User: What is the target, and where does the binder sit on it?

Model: It is a GIY-YIG nuclease family protein from Vibrio, possibly just one domain of it. The binder, a nanobody, sits where the target's N-terminal strand lies beside its C-terminal helix and the loop leading into that helix. The structures and effects on binding discussed here may be plausible, but all are computed and none is measured.

User: Here are the sequences, each numbered sequentially rather than by an antibody scheme.

Target: MIEVFKISKLSEARAIKCLPYDEYTYPYPIRLTCILQCTTNPNLIKVGRSYDLYERVKTINRQTQKWANLSFELKYVIRSNPVLENAFKLELRNNKHPLNSKIDGSEELYDISGYAWKRLSTLVRKVVSIQQHT

Starting nanobody: EVQLQASGGGLVQPGGSLRLSCAASGITSPIESMSWYRQAPGKQREVVATIESDGSTNYQDSVEGRFTISRDMAKNTVYLQMNSLKPEDTAVYFCNAWIDGDRLRNYWGQGTQVTVSS

Folding the sequences together gives this model.
Amino acid sequence: MIEVFKISKLSEARAIKCLPYDEYTYPYPIRLTCILQCTTNPNLIKVGRSYDLYERVKTINRQTQKWANLSFELKYVIRSNPVLENAFKLELRNNKHPLNSKIDGSEELYDISGYAWKRLSTLVRKVVSIQQHT
Amino acid sequence: EVQLQASGGGLVQPGGSLRLSCAASGITSPIESMSWYRQAPGKQREVVATIESDGSTNYQDSVEGRFTISRDMAKNTVYLQMNSLKPEDTAVYFCNAWIDGDRLRNYWGQGTQVTVSS
């Protein structure tokens, strides 16, 4: 089961509960996948996972403000078993931003200007559609 | 409930053409995108073509220039015109729709077989 939530404001993330643990994550619940987009550059995105997306987004923005003066909005939450963070990272493996791997959290930064359609919505739909039949 | 019905598959010689249709029914929320996927035996399902709500299209490199996705908005139907067919186009073709209701939902149709063989 894969559920996709479009987020228009961060407070909506508080209503999205993690799936309960399974045999592979016991005793911890299954983290939510999150997709964030830069407020000033729609081609810059971050992919992550967390038990608490509200606090995770705040932490990300504190870090990206500090090292790059960038802010990110939560755009999609994906509730799934297993978590889909790695599926998104694999799809974007050729789209890593040059600052990736240099600063805490920067290894999750991607530039989709070279991705087909240059649309975040297309990325999300493609990854989820393929995962539903894997 | 949402249902997608794919049709138009068949057996064709290399260089031939086929037109696939996918009719959506039970639609109560806007369709955000419709796509054709294909799956050959022993291979992963792969996207062939997508048409977005604004009419923009995208194609897998191997079919660009040969296949055309189009839609009839009044009938909630998407088409795939497949020209210059090659043996490597042999697969089951599936239609797919993303619908934006209380959350984004993804729906699949039954497959239609396309076989390209001399």

The template is the best design so far, initially this nanobody. What happens with serine 56 to aspartate, asparagine 58 to aspartate and arginine 103 to valine?

Model: Predicted binding is improved, and this mutant becomes the template. In CDR2, Ser56 hydrogen-bonds to the target's Arg119, whereas Asp56 forms salt bridges with both Lys118 and Arg119. Asp58 keeps the contact with target Trp117 and adds packing and a hydrogen bond to the backbone at Lys118. In CDR3, Val103 gives up arginine's salt bridge to target Glu3 but rests against Glu3 and Phe5, and no longer puts positive charge near Arg79. Better charge matching is a likely reason, though no single replacement can take the credit.

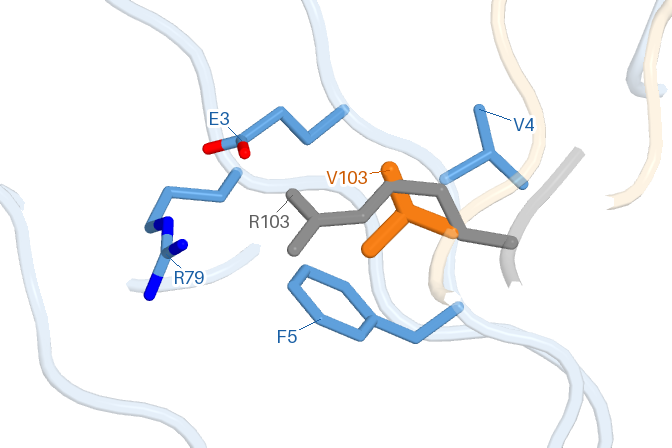
Arginine 103 to valine beside target Glu3, Val4, Phe5 and Arg79, with the old side chain gray, the new one orange and target residues blue. In every panel, a dashed line is a polar contact in that particular model; the text follows the consensus of the predictions, so the two can differ.

User: What about tyrosine 59 to asparagine?

Model: This replacement is predicted to be harmful, so Tyr59 stays. Either side chain at this CDR2 position only grazes the target's Trp117, and the contacts do not explain the loss.

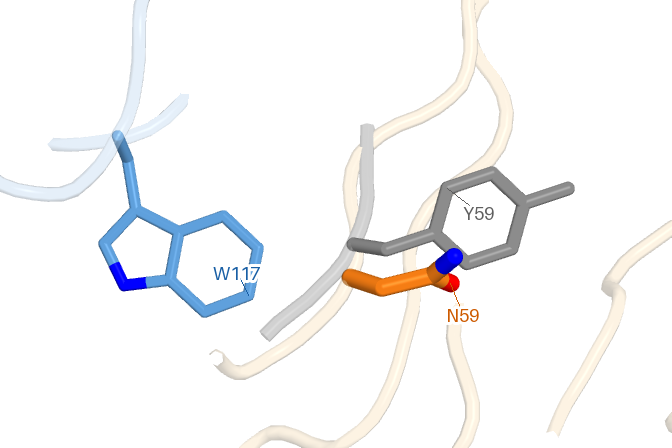
Tyrosine 59 to asparagine, near target Trp117.

User: And serine 33 to glutamine, aspartate 54 to tyrosine and tryptophan 98 to glutamate?

Model: Predicted binding is greatly reduced, and the template is kept. The mutant has no reliable pose, so only the old contacts offer clues. Ser33 in CDR1 hydrogen-bonds to target Arg125, Asp54 in CDR2 pairs with Arg119, and Trp98 in CDR3 lies against Val4, Arg125, Val128 and Ser129. Exchanging that broad ring for a charged group could be costly, but the other replacements may contribute.

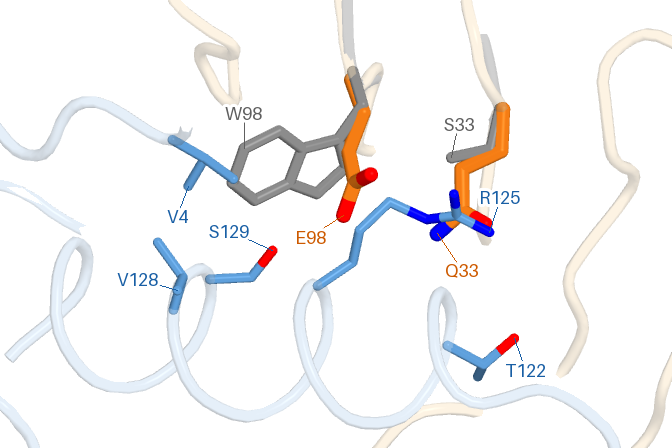
Tryptophan 98 to glutamate and serine 33 to glutamine, laid onto the template's pose near target Val4, Arg125, Val128 and Ser129.

User: How does aspartate 56 to glutamine fare?

Model: It reduces predicted binding, so Asp56 remains. The salt bridges to target Lys118 and Arg119 disappear, and Gln56 only brushes Arg119. The nanobody's neighboring Thr57 and Asp58 also lose contacts with Lys118. As this is a lone replacement, it suggests that aspartate's negative charge helps hold CDR2 against this basic loop.

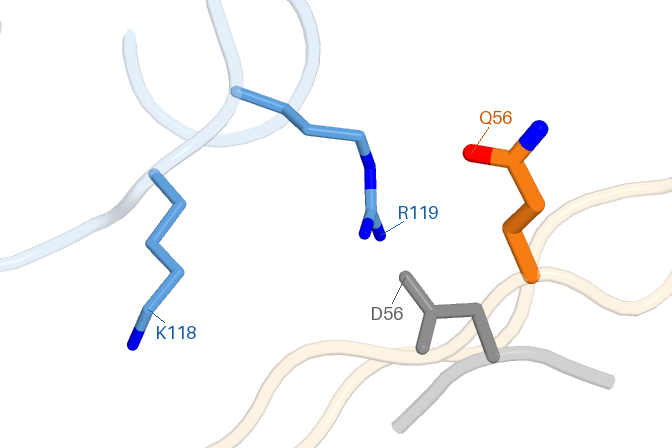
Aspartate 56 to glutamine, beside target Lys118 and Arg119.

User: Suppose we take serine 33 to aspartate, aspartate 58 to tyrosine and leucine 104 to lysine.

Model: The combination is predicted to be very harmful and is dropped. No dependable pose emerges. In the template, Ser33 meets target Arg125, Asp58 bonds to the backbone of Lys118, and Leu104 in CDR3 lies against Val4 and Lys6 while pairing its backbone with Val4. Lysine at 104 might be repelled by target Lys6, though this mutant cannot single that out.

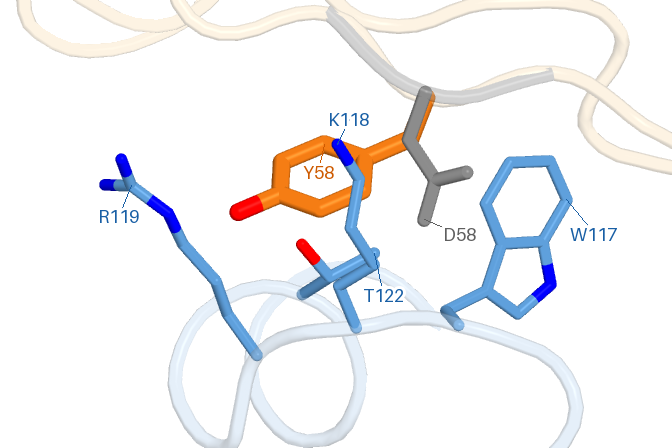
Aspartate 58 to tyrosine, laid onto the template's pose near target Trp117, Lys118, Arg119 and Thr122.

User: What of serine 33 to aspartate with valine 103 to phenylalanine and arginine 105 to lysine?

Model: Predicted binding is again sharply reduced, leaving the template in place. The template's Val103 sits against target Glu3 and Phe5, and its Arg105 forms a salt bridge with Glu3. The mutant's pose is too uncertain to show what replaces these contacts. Aspartate at 33 might seem suited to target Arg125, yet both mutants carrying it fare badly.

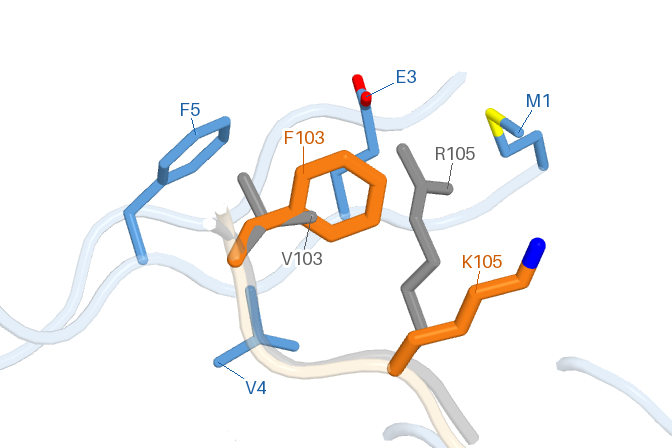
Valine 103 to phenylalanine and arginine 105 to lysine, beside target Met1, Glu3, Val4 and Phe5.

User: What does asparagine 106 to valine do?

Model: It improves predicted binding and is carried into the template. Asn106 in CDR3 hydrogen-bonds to Ser129 on the target helix. Val106 loses that bond but packs against Ser129 and Gln132, keeping its backbone hydrogen bond to Gln132. The nanobody's Asn96 now bonds to Ser129, and its Arg105 touches target Met1. A compact nonpolar side chain seems to fit here while a neighbor satisfies the serine hydroxyl.

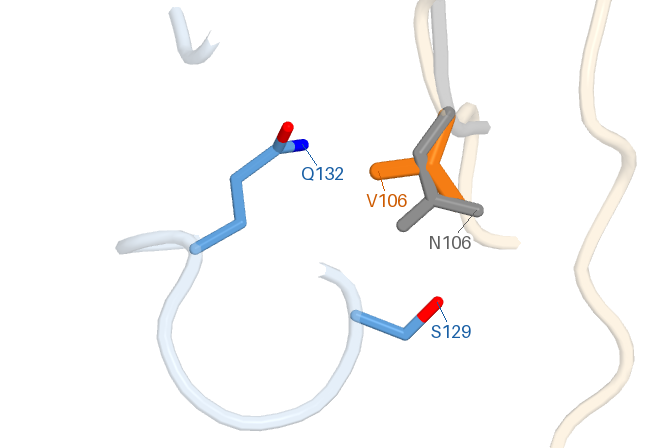
Asparagine 106 to valine, beside target Ser129 and Gln132.

User: How about glutamate 32 to aspartate, aspartate 58 to asparagine and valine 106 to glutamate?

Model: Together they are predicted to be strongly harmful, and none is kept. Asp32 in CDR1 preserves the salt bridges with target Lys6 and Arg125. However, Asn58 loses its hold on Lys118, and Glu106 trades the contacts with Gln132 for a hydrogen bond to Ser129. The pose shifts, and the nanobody's Ser33, Tyr37 and Val47 lose packing along the helix, so the damage appears to spread beyond the replaced positions.

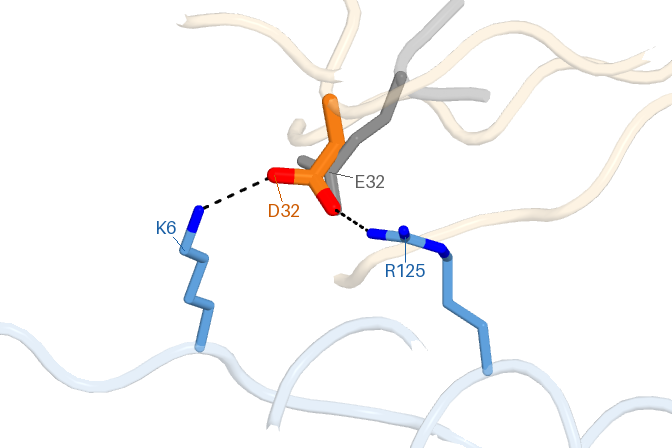
Glutamate 32 to aspartate, beside target Lys6 and Arg125.

User: And glutamate 52 to aspartate alone?

Model: Predicted binding is essentially unchanged, and the template keeps Glu52. That CDR2 residue forms salt bridges with target Arg119 and Arg125 and a hydrogen bond with Thr122. The shorter Asp52 retains only the bridge to Arg119, which suggests the longer reach adds little.

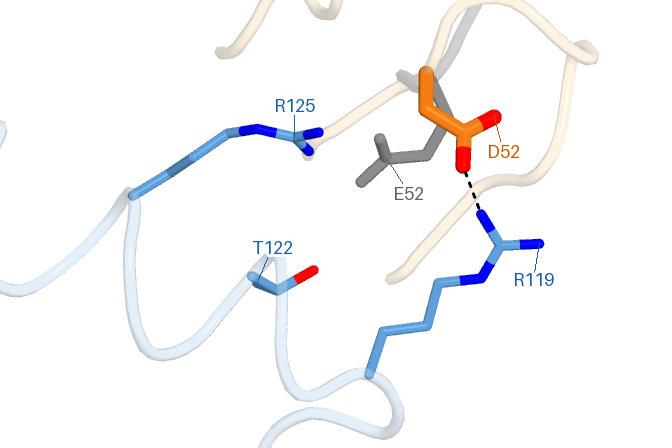
Glutamate 52 to aspartate, near target Arg119, Thr122 and Arg125.

User: What follows from asparagine 96 to histidine, leucine 104 to tyrosine and arginine 105 to histidine?

Model: Predicted binding is much reduced, so the template stands. His96 still bonds to target Ser129, and Tyr104 keeps leucine's contacts with Val4 and Lys6. His105, though, loses the salt bridge to Glu3 and hardly reaches Met1. The nanobody's Asp100 also parts from Lys6, and its Trp98 loses a hydrogen bond to Ser129. CDR3 may be sitting less well as a whole.

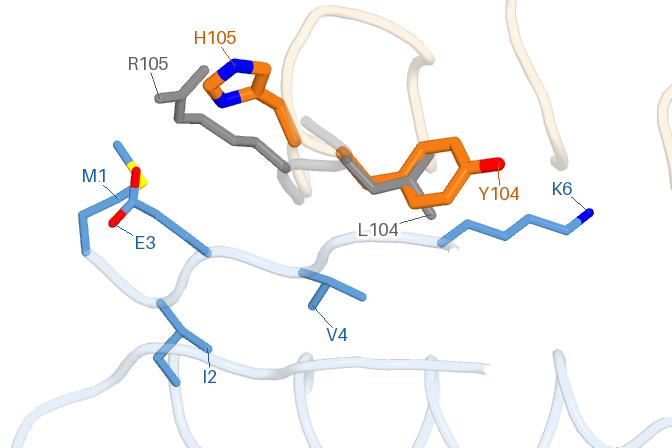
Leucine 104 to tyrosine and arginine 105 to histidine, along target Met1, Ile2, Glu3, Val4 and Lys6.

User: Consider serine 33 to arginine, aspartate 54 to glutamate and valine 106 to methionine.

Model: This set is predicted to be very harmful and is not adopted. Arg33 gains hydrogen bonds to target Ser121 and Thr122 but brings positive charge close to Arg125. Glu54 has no lasting target contact, where aspartate pairs with Arg119. Met106 packs much as valine does but lacks the backbone bond to Gln132. Repulsion and lost bonds plausibly outweigh the gains.

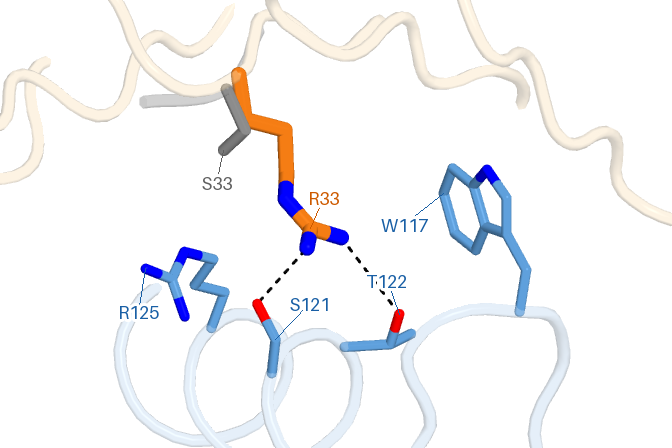
Serine 33 to arginine, near target Trp117, Ser121, Thr122 and Arg125.

User: What about glutamate 52 to aspartate, now with isoleucine 99 to valine and aspartate 102 to glycine?

Model: Predicted binding is improved, and all three enter the template. Here Asp52 bridges both target Arg119 and Arg125, though it lacks glutamate's bond to Thr122. CDR3 positions 99 and 102 have no stable target contact before or after, so the contacts do not really explain the gain. Since Asp52 alone is neutral, an indirect effect on the loop's shape is possible.

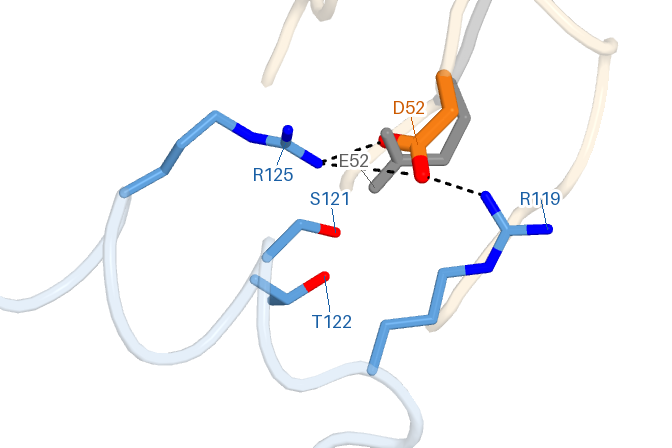
Glutamate 52 to aspartate, near target Arg119, Ser121, Thr122 and Arg125.

User: And aspartate 56 to asparagine, aspartate 58 to asparagine and tryptophan 98 to leucine?

Model: They greatly reduce predicted binding and are discarded. No trustworthy pose is found. The amides remove negative charge facing target Lys118 and Arg119. Leucine is smaller than the ring that spans target Val4, Arg125 and Val128, and its side chain cannot hydrogen-bond to Ser129. Either loss could matter.

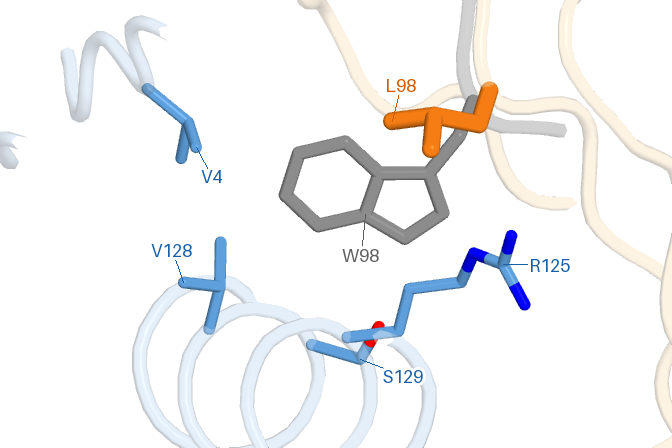
Tryptophan 98 to leucine, beside target Val4, Arg125, Val128 and Ser129.

User: How do serine 33 to glutamate, valine 103 to lysine and valine 106 to serine fare?

Model: Predicted binding is far lower, and the template is retained. The pose is unresolved, so any explanation is tentative. Glu33 replaces a small partner of target Arg125, Lys103 may bring positive charge back near Arg79, and Ser106 offers less nonpolar surface to Gln132.

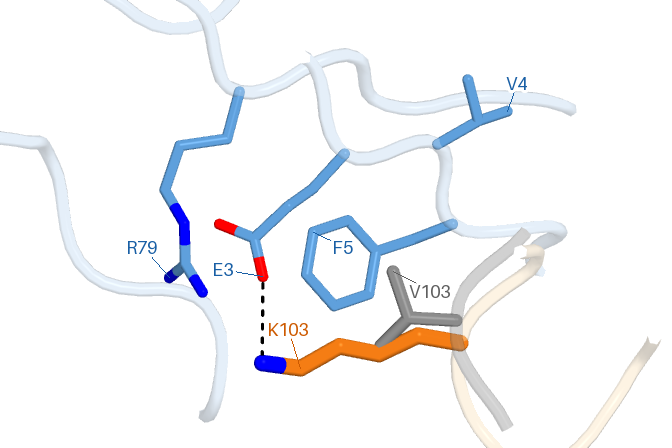
Valine 103 to lysine, near target Glu3, Val4, Phe5 and Arg79.

User: What happens with serine 33 to proline, aspartate 52 to tryptophan and aspartate 58 to glutamate?

Model: The mutant is set aside because the replacements are predicted to be highly harmful. Pro33 touches target Arg125 without serine's hydrogen bond. Trp52 lies against Ser121, Thr122 and Arg125 but forfeits the salt bridges, and Glu58 moves from Lys118 to Thr122. The nanobody's Glu32 also loses its bridges to Lys6 and Arg125. Added packing apparently cannot make up for the lost charge pairing.

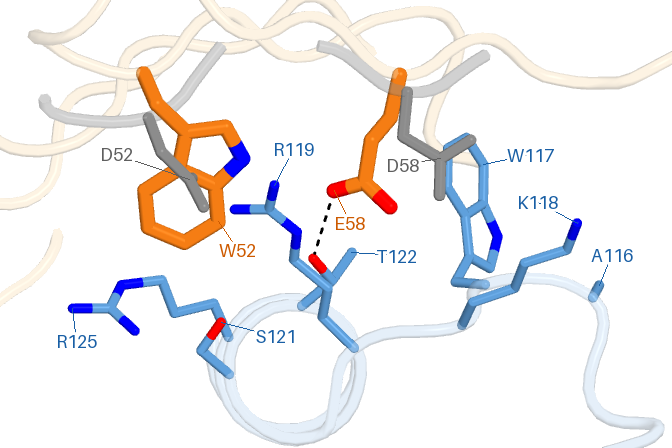
Aspartate 58 to glutamate and aspartate 52 to tryptophan, near target Trp117, Lys118, Arg119, Ser121, Thr122 and Arg125.

User: And aspartate 52 to glutamate, aspartate 56 to serine and valine 106 to glutamate?

Model: Predicted binding is heavily reduced, and the template stays. Glu52 still pairs with target Arg119 and Arg125. Ser56 has only a hydrogen bond to Arg119 in place of the salt bridges, and Glu106 leaves Gln132 for Ser129, which loses its bond with the nanobody's Asn96. Earlier single replacements make positions 56 and 106 the likelier causes.

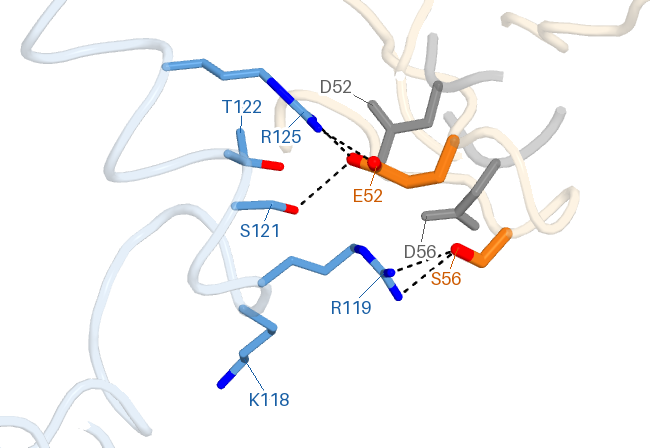
Aspartate 52 to glutamate and aspartate 56 to serine, near target Lys118, Arg119, Ser121, Thr122 and Arg125.

User: Which design is best overall?

Model: It is the current template, carrying Asp52, Asp56, Asp58, Val99, Gly102, Val103 and Val106. Its predicted binding is greatly improved over the start, and its interface is modelled with confidence.

Final nanobody: EVQLQASGGGLVQPGGSLRLSCAASGITSPIESMSWYRQAPGKQREVVATIDSDGDTDYQDSVEGRFTISRDMAKNTVYLQMNSLKPEDTAVYFCNAWVDGGVLRVYWGQGTQVTVSS

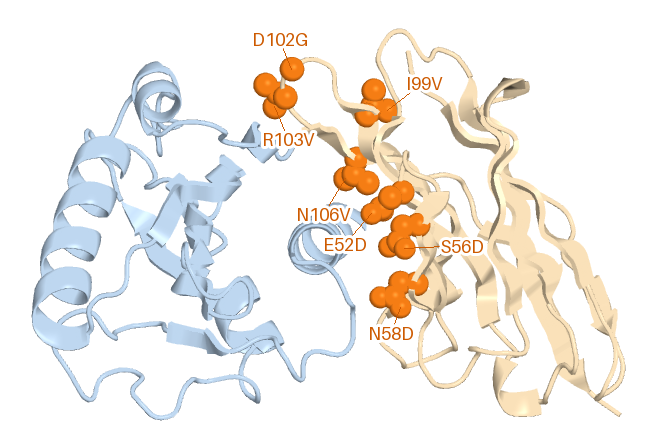
The whole final complex, with the target pale blue, the nanobody pale orange and side chains that differ from the start as orange spheres.

User: So what does this target want from a binder?

Model: The predictions favor acidic side chains facing the target's Lys6, Lys118, Arg119 and Arg125. The nanobody supplies Glu32, Asp52, Asp54, Asp56, Asp58 and Asp100, with the clearest evidence for Asp56 and room for either acid at 52. They also favor a compact nonpolar valine at 106 against the helix, and keeping Tyr59.

Support for the rest comes from contacts and combined replacements. The favored design has Trp98 spanning strand and helix, a small Ser33 beside target Arg125, Val103 and Leu104 along the strand, and Arg105 paired with target Glu3. Framework residues Tyr37, Arg45, Val47 and Trp108 line the helix. The predictions argue against removing the CDR2 acids and, more tentatively, against replacing Ser33 or Trp98, putting glutamate at 106, or placing positive charge near the target's Arg79 or Arg125.